# Nanobody variants against Arabidopsis RNA polymerase II subunit 4

Target, DNA-directed RNA polymerase II subunit 4 from Arabidopsis thaliana: SGEEEENAAELKIGDEFLKAKCLMNCEVSLILEHKFEQLQQISEDPMNQVSQVFEKSLQYVKRFSRYKNPDAVRQVREILSRHQLTEFELCVLGNLCPETVEEAVAMVPSLKTKGRAHDDEAIEKMLNDLSLVKRFE

Starting nanobody (VHH): EVQLVESGGGVVQPGGSLRLSCAASGSSSSFDSIYWYRQAAGIERELIATILIGSFIGYVDSVKGRFTISRDNSENTMYLQMNSLRAEDTGLYYCAAEIFGDSSVFSYWGQGTLVTVSS

Co-folded model of the target and the binder:
């Protein structure tokens, strides 16, 4: 980029973050629940075999997951993936579930970056599809 | 170019069954999402069943357990099996489908097929 040397840590951290695969809370919840179920199959006391970090992480993502049904979670990823979103944008929308175009743009201003094809009608369609998943999960 | 044509509507007694079909012509691609709507007299068209992209299936409460949406991608045909029909199911039934482009959604609608449930 064109930034100064003293910003190298932010660029390096930013670069690593931009390339990272981002998971929504509901996706993490399914992964952690699956891991816990695997422990239950082989352990008499699976809670003693998990770290406190695991327990707290699972509690957090379950509390803040907007979709619980595994099929619904996969569908949410499918819908959002079709709208040319970055991983960060996808996860913000899937975690926060805005109800209106105005809310979505407020949460993810980059949707309106010049040259992107996210007019209000496209954003509204995306939000409507997500609400259908929520309605039917 | 792309045209959806519903068929299978008709008059049926309460408790009866009908199978609606929706045939697509003019499309070289499978639809990403499919929908069935119904419209009773004097009421806005309502969504009743859908298969969304990724194969997620949804039904409104009033038809859940009685209606089954399905599709045959090899013939580009959508179906709605309607069982245990009631008088309130009377209305005009429309199929709709979508194909997702890079930054747009292309929507297609049928003309509707009439279902009348009466004794």
């Amino acid at each position: 980029s064109g930034e100064e040397e003293e910003n190298a840590a932010e660029l390096k951290i930013g670069d690593e973050f931009l390339k990272a695969k981002c998971l929504m809370n509901c996706e993490v919840s399914l992964i952690l629940e699956h891991k816990f179920e695997q422990l239950q199959q082989i352990s008499e006391d699976p809670m003693n075999q998990v770290s406190q970090v695991f327990e707290k992480s699972l509690q957090y993502v379950k509390r803040f997951s907007r979709y619980k049904n595994p099929d619904a979670v996969r569908q949410v990823r499918e819908i959002l993936s079709r709208h040319q979103l970055t991983e960060f944008e996808l996860c913000v929308l899937g975690n926060l579930c805005p109800e209106t175009v105005e809310e979505a743009v407020a949460m993810v201003p980059s949707l309106k970056t010049k040259g992107r094809a996210h007019d209000d009608e496209a954003i509204e369609k995306m939000l409507n599809d997500l609400s259908l998943v929520k309605r039917f999960e | 170019e792309v045209q959806l044509v519903e068929s299978g509507g008709g008059v049926v007694q309460p408790g009866g069954s009908l199978r609606l079909s929706c045939a697509a012509s003019g499309s070289s691609s499978s639809f990403d999402s499919i929908y069935w709507y119904r419209q009773a007299a004097g009421i806005e068209r309502e969504l009743i069943a859908t298969i969304l992209i990724g194969s997620f299936i949804g039904y409104v409460d009033s038809v859940k357990g009685r209606f089954t949406i399905s599709r045959d991608n090899s013939e580009n045909t959508m179906y709605l099996q309607m069982n245990s029909l009631r008088a309130e199911d009377t209305g005009l039934y429309y199929c709709a489908a979508e194909i997702f482009g890079d930054s747009s959604v292309f929507s297609y609608w049928g003309q509707g097929t009439l279902v009348t449930v009466s004794s």

## The site

The site was mostly helical and drew on two stretches of the target, roughly Asp71 to Gln84 and Ala117 to Glu137. Target Leu132, Val133 and Phe136 formed a hydrophobic patch, while Glu78, Arg82, Lys125 and Asp129 supplied charge. Numbering is sequential along each chain and follows no antibody scheme.

In the starting binder, framework residues Leu47 and Val60 joined Thr50, Leu52 and Phe56 of CDR2 in covering the patch. Binder Ile53 and Phe100 lay against target Arg82, and binder Tyr35, Glu98 and Val105 gathered around target Lys125. All structures and binding outcomes here came from a prediction model, and none was measured.

## CDR2 and CDR3 along target Gln75 to Gln84

Round 1, I53W + Y59L + S103F, was predicted to be severely damaging. Binder Ile53 had made a backbone hydrogen bond to target Gln75 and rested against Ile79 and Arg82, whereas the other two positions had little or no contact. Tryptophan may have been too bulky there, but the variant could not be placed reliably, and no single replacement could be blamed. The starting design was kept.

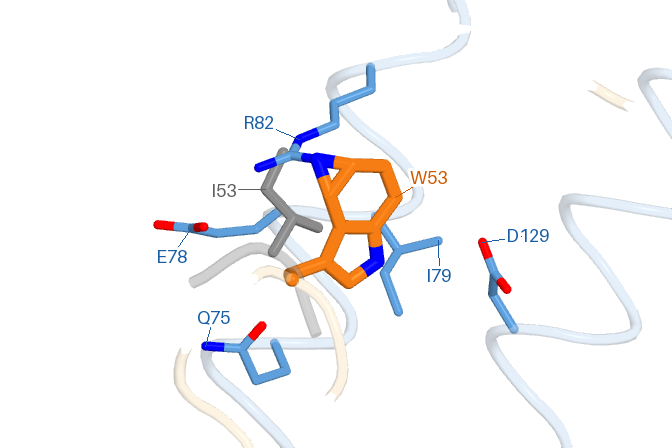
I53W, with the old side chain in gray, the new one in orange, and target Gln75, Glu78, Ile79, Arg82 and Asp129 in blue. Dashes in these pictures mark polar contacts in a single prediction; the description keeps to bonds found in a majority of the models.

In round 2, D102L was predicted to be neutral. Binder Asp102 had formed a backbone hydrogen bond to target Gln84. Leucine packed against that residue instead, and binder Phe100 lost its contact with target Arg82. The negative charge seemed dispensable, but leucine offered no net gain and was not adopted.

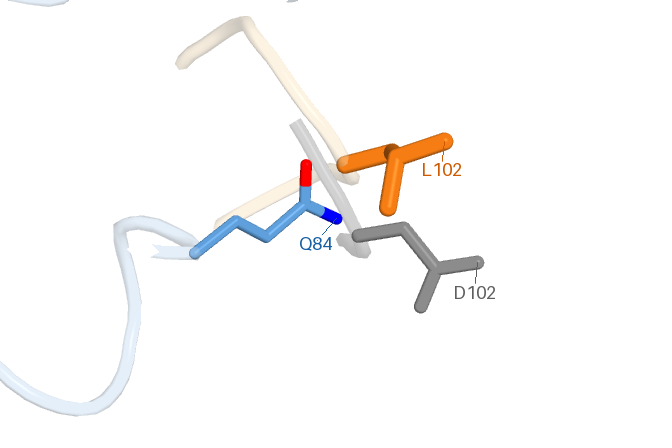
D102L beside target Gln84.

The modelled interaction got weaker with Y35M + G54N + F100S in round 3. Methionine lacked the hydroxyl with which binder Tyr35 had bonded to target Lys125, and serine lacked the ring that binder Phe100 had laid on target Arg82. Binder Gly54 had only grazed target Gln75 and Glu78. With no dependable pose for the variant, these losses remained only plausible causes, and the starting design stood.

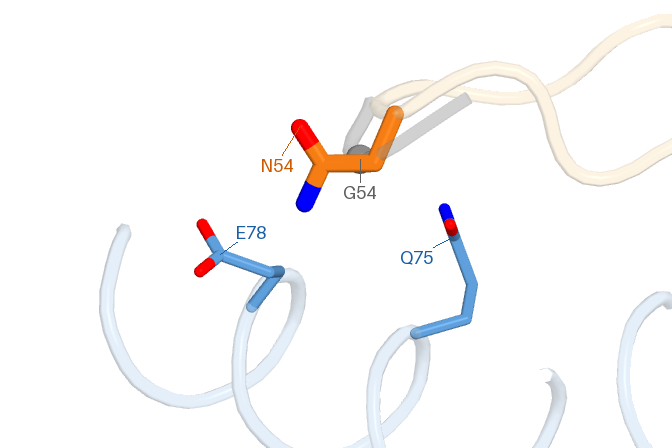
G54N with target Gln75 and Glu78.

S104G, in round 4, was predicted to be beneficial and gave the best design so far. Neither serine nor glycine at this CDR3 position touched the target consistently, so the contacts did not explain the gain.

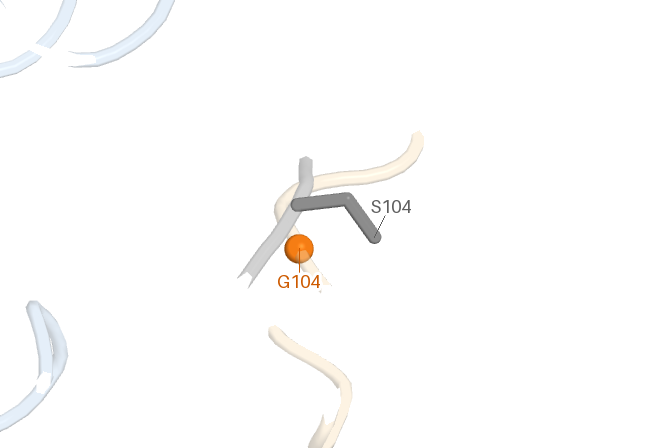
S104G, with no target residue near enough to be drawn.

Round 5 added I53G + G104K, and the modelled interaction got stronger. Binder position 53 gave up its hydrogen bond to target Gln75 and its packing against Glu78, Ile79 and Arg82, retaining only a glancing contact with Gln75. Binder Lys104 just reached target Asp119 and Glu121, an acidic pair suited to a positive charge. Elsewhere, binder Phe100 picked up target Ala122, and binder Asp32 formed a salt bridge with target Lys125, though close to the like charge of Asp129. Less bulk in CDR2, better charge matching in CDR3, or both may have helped. Both replacements were carried forward.

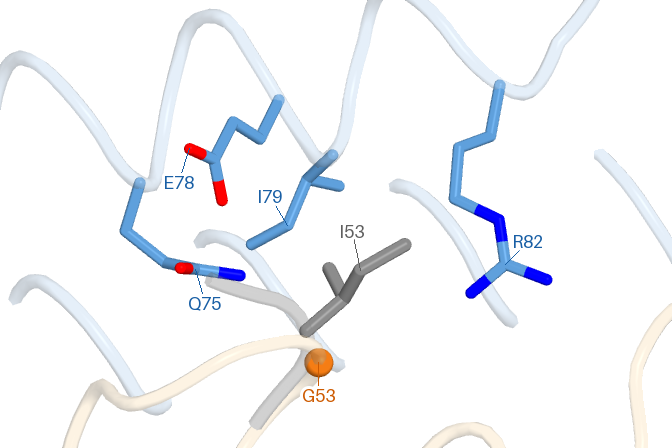
I53G with target Gln75, Glu78, Ile79 and Arg82.

## The hydrophobic patch and its polar surroundings

G58Y + F100Y + S103Y was predicted to be harmful in round 6 and was set aside. Binder Gly58 had merely brushed target Phe136, whereas tyrosine packed against it and hydrogen-bonded to target Gln75. Binder Tyr100 exchanged target Ala122 for Arg82. Binder Ser103 had bonded to the backbone of target Ala117, and its replacement spread across target Gln84 and Arg116 to Asp119. The binder shifted, losing the Asp32 salt bridge and the contact of its Leu47 with target Phe136. The larger side chains may have gained their contacts at the expense of the overall fit.

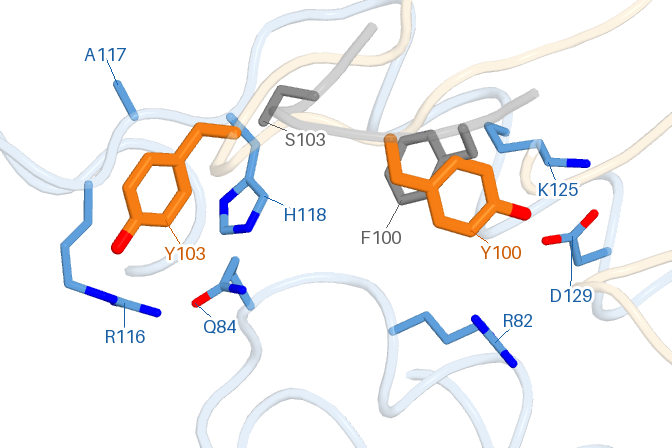
S103Y and F100Y among target Arg82, Gln84, Arg116, Ala117, His118, Lys125 and Asp129.

Round 7, I34M + L52R + G58S, weakened the modelled interaction. Binder position 34 had no lasting contact before or after. At position 52, arginine kept leucine's packing on target Leu132 and added Val133, trading a backbone hydrogen bond to target Gln75 for bonds to the main chain of Asp129 and Leu132. Binder Ser58 met target Phe136, but binder Thr50 left that ring and binder Phe56 left target Asp71 and Ala72. The disturbed CDR2 packing probably outweighed the new bonds, and the variant was dropped.

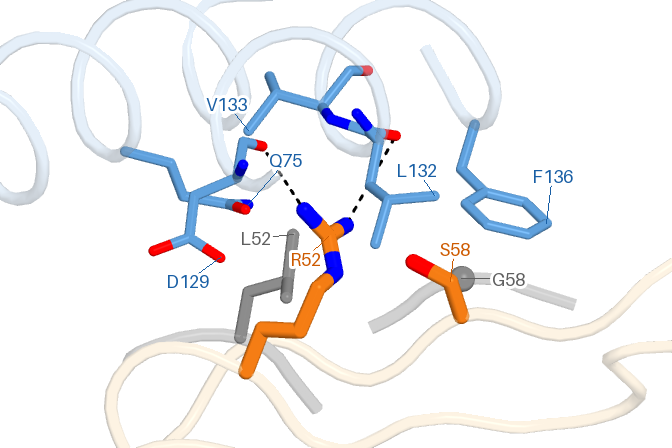
L52R and G58S with target Gln75, Asp129, Leu132, Val133 and Phe136.

In round 8, G53F + G58T was predicted to be strongly deleterious and was not kept. The two binder glycines had lightly touched target Gln75 and Phe136, respectively. No trustworthy pose emerged once both carried side chains, which suggested crowding at one or both positions.

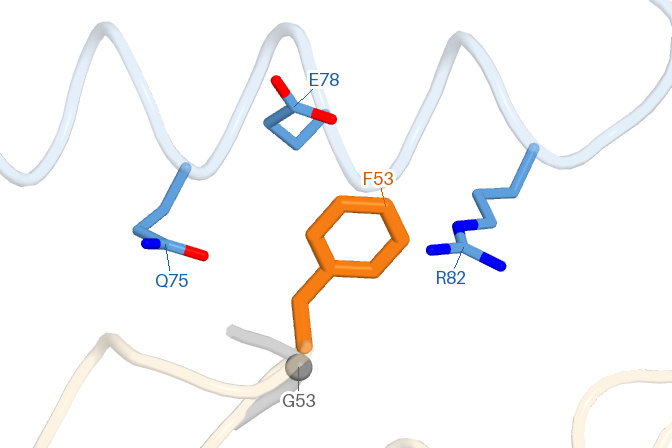
G53F near target Gln75, Glu78 and Arg82.

S30D + G54S + F106Y was predicted to be helpful in round 9 and became the best design so far. Binder positions 30 and 106 had no persistent target contact in either form. Binder Ser54 came just within reach of target Glu78, and binder Phe100 gained packing on target Arg82. That packing may have contributed, but the benefit could not be assigned to any one replacement.

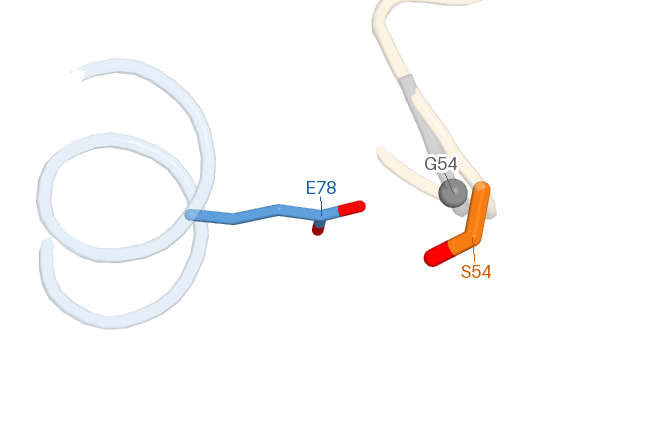
G54S beside target Glu78.

Round 10, S33K + F56Y, was predicted to be tolerated, without an advantage. Binder Ser33 had skimmed target Lys125 and Asp129. Lysine formed a salt bridge with target Asp129 and leaned on Leu132, but also sat near the positive Lys125. Binder Tyr56 preserved the phenylalanine's packing and added hydrogen bonds to the backbone of target Val133 and Glu137. Meanwhile, binder Leu52 moved from target Leu132 to Gln75, Ile79 and Asp129, and binder Ser103 released target Ala117. Gains and losses apparently cancelled, and the round 9 design stayed.

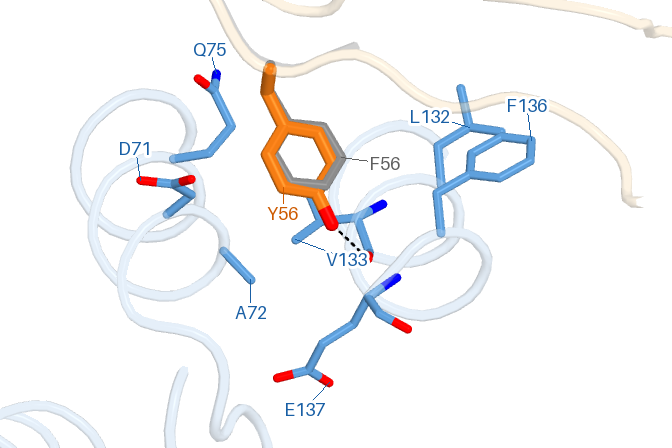
F56Y with target Asp71, Ala72, Gln75, Leu132, Val133, Phe136 and Glu137.

With G53P in round 11, the modelled interaction got weaker. Like glycine, proline made only faint contact with target Gln75 and Arg82. Binder Ser54 gained hydrogen bonds to target Arg74, but binder Phe100 and Ser103 lost their packing on target Arg82 and Ala117, respectively. Proline restricts the backbone and may have forced a less suitable loop shape. Glycine was retained.

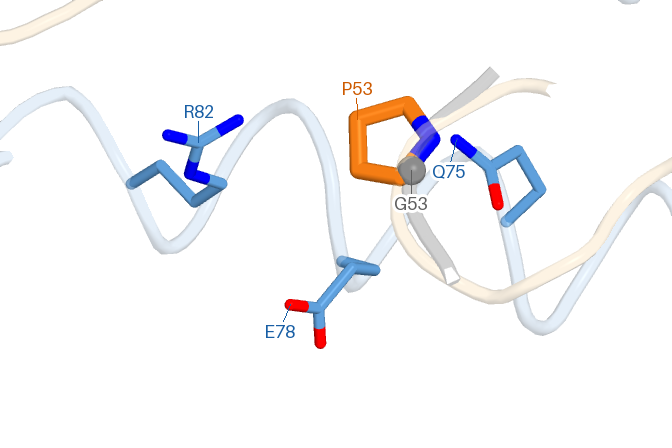
G53P near target Gln75, Glu78 and Arg82.

I34M + F56R + S103D, in round 12, was predicted to be damaging and was discarded. The ring of binder Phe56 had spanned target Asp71, Ala72, Gln75, Val133 and Phe136. Arginine packed only on Ala72 and Gln75, although it bonded to the Phe136 backbone. Binder Asp103 left target Ala117 for His118 and the backbone of Asp119, bringing two negative charges together, while binder Met34 again made no steady contact. Lost hydrophobic packing and charge repulsion were both possible costs.

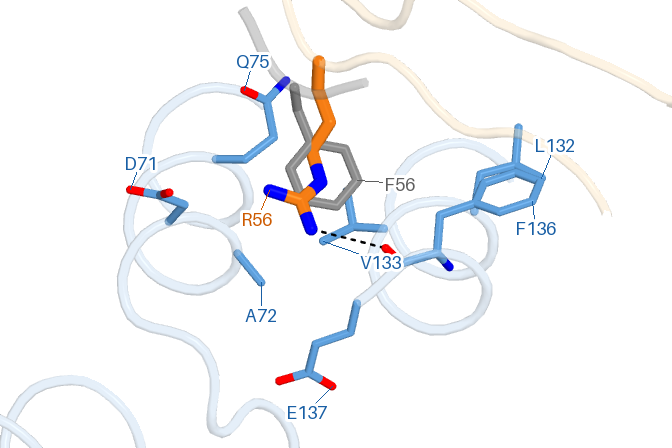
F56R with target Asp71, Ala72, Gln75, Leu132, Val133, Phe136 and Glu137.

## Around target Phe136, Arg82 and Lys125

In round 13, G58V alone was predicted to be very harmful and was rejected. Binder Gly58 had sat at the edge of target Phe136, and with valine the complex could not be modelled with confidence. The light contact of glycine may have reflected a gap too narrow for a side chain.

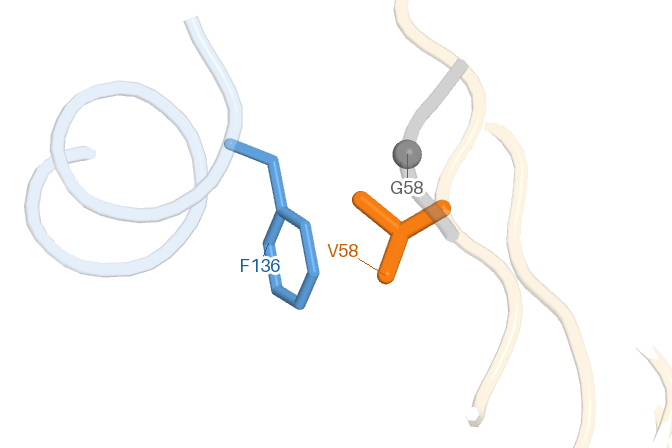
G58V beside target Phe136.

F100W was predicted to be deleterious in round 14. Tryptophan still lay against target Arg82, His83 and Lys125 but no longer against Ala122. Binder Ser103 also lost target Ala117, although binder Tyr35 gained a hydrogen bond to target Lys125. The larger ring seemed to seat CDR3 less well, and phenylalanine stayed.

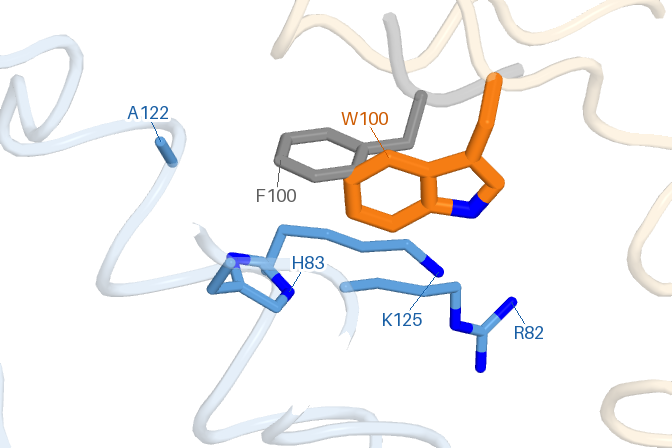
F100W among target Arg82, His83, Ala122 and Lys125.

Round 15 tested G58S by itself, and the modelled interaction got much weaker. Serine pressed on target Phe136 more than glycine had, while binder Leu47 and Thr50 both lost that ring and binder Phe56 lost target Asp71. A new hydrogen bond from binder Ser54 to target Glu78 did not compensate. Even this small side chain appeared to wedge the surfaces apart, and it was not adopted.

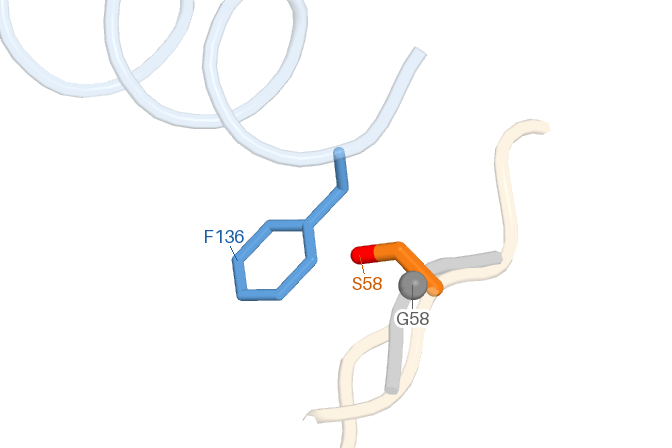
G58S beside target Phe136.

G58M + Y59A, in round 16, was predicted to be highly damaging and went no further. Binder Met58 packed on target Leu132 and Phe136, while binder position 59 remained marginal to the interface. Binder Thr50 and Phe56 came off target Phe136, and binder Phe100 came off target Arg82. Although methionine matched the hydrophobic patch chemically, it probably displaced the residues already covering it.

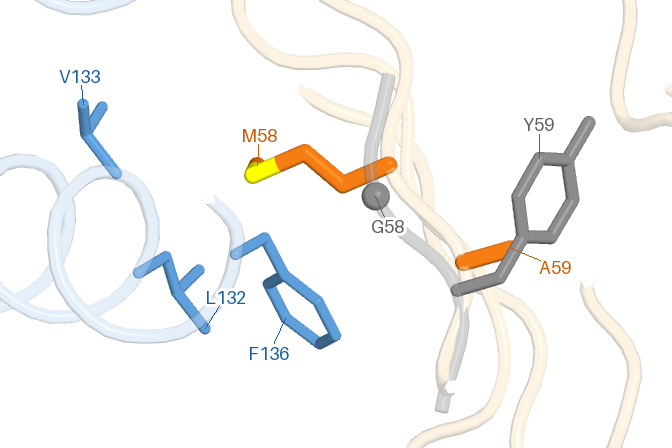
G58M and Y59A with target Leu132, Val133 and Phe136.

Round 17, D32A + G58L, made the modelled interaction far weaker, leaving the best design so far unchanged. Alanine removed the charge of binder Asp32, which by then paired with target Arg82, and leucine added bulk beside target Phe136. No reliable pose was obtained. Given the single replacements at position 58, leucine alone might have sufficed, so the value of the salt bridge remained unknown.

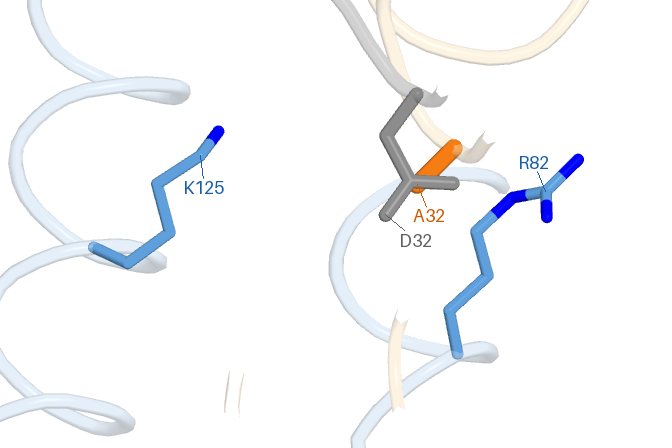
D32A with target Arg82 and Lys125.

Y59F + F100R was predicted to be harmful in round 18 and was not carried forward. Either ring at binder position 59 only grazed target Phe136. Binder Arg100 held none of the phenylalanine's contacts with target Arg82, His83, Ala122 and Lys125, and binder Ser103 and Val105 lost target Ala117 and Lys125, respectively. A positive side chain was probably a poor match for a surface flanked by arginine and lysine.

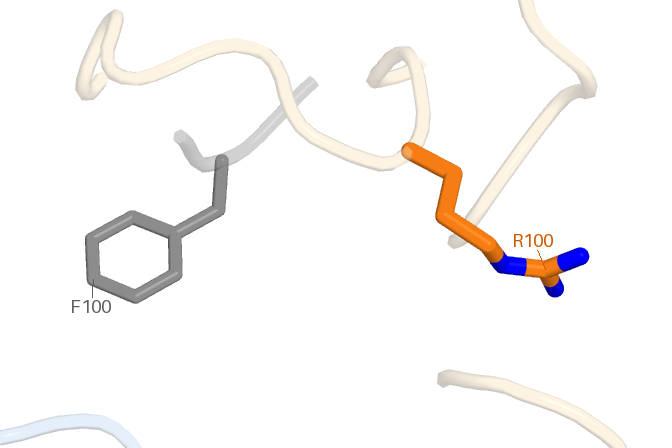
F100R, with the old binder laid onto the new pose and no target residue near enough to be drawn.

In round 19, F56T + G58I was predicted to be deleterious. Binder Thr56 kept only target Gln75 from the broad footprint of phenylalanine, while binder Ile58 covered target Leu132, Val133 and Phe136. The binder shifted, with its Leu47 and Thr50 leaving target Phe136 and its Phe100 leaving target Arg82. Moving bulk from position 56 to 58 apparently could not reproduce the original fit, and the pair was dropped.

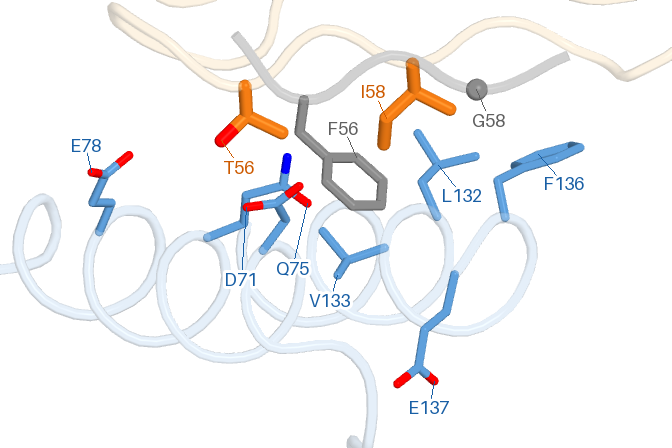
F56T and G58I with target Asp71, Gln75, Glu78, Leu132, Val133, Phe136 and Glu137.

## The whole interface

The best design overall came from round 9 and differed from the start by S30D + I53G + G54S + S104K + F106Y. Its modelled interaction was far stronger than that of the start, and its interface was predicted with confidence.

Final nanobody: EVQLVESGGGVVQPGGSLRLSCAASGSSSDFDSIYWYRQAAGIERELIATILGSSFIGYVDSVKGRFTISRDNSENTMYLQMNSLRAEDTGLYYCAAEIFGDSKVYSYWGQGTLVTVSS

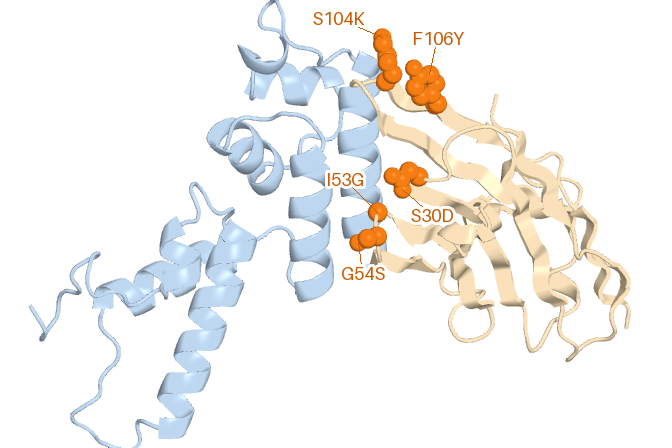
The final complex, with the target in pale blue, the binder in pale orange and the side chains that differ from the start as orange spheres.

The predictions favored close coverage of the target's hydrophobic patch, with binder Leu47, Thr50, Phe56 and Val60 around target Phe136 and binder Leu52 on target Leu132. Position 56 did best with an aromatic ring, either phenylalanine or tyrosine. The clearest preference was for glycine at binder position 58, since every variant with a side chain there fared worse. Glycine was also favored at position 53, although only its comparison with proline was isolated.

In CDR3, the predictions favored Phe100 against target Arg82, His83, Ala122 and Lys125, accompanied by binder Ser103 on target Ala117 and binder Val105 on target Glu121 and Lys125. Salt bridges joined binder Asp32, Glu98 and Lys104 to target Arg82, Lys125 and Asp119, respectively, though none was tested alone. The computed results argued against proline at position 53, tryptophan and probably arginine at 100, and above all any side chain at 58, where new contacts tended to come at the cost of the existing packing around target Phe136.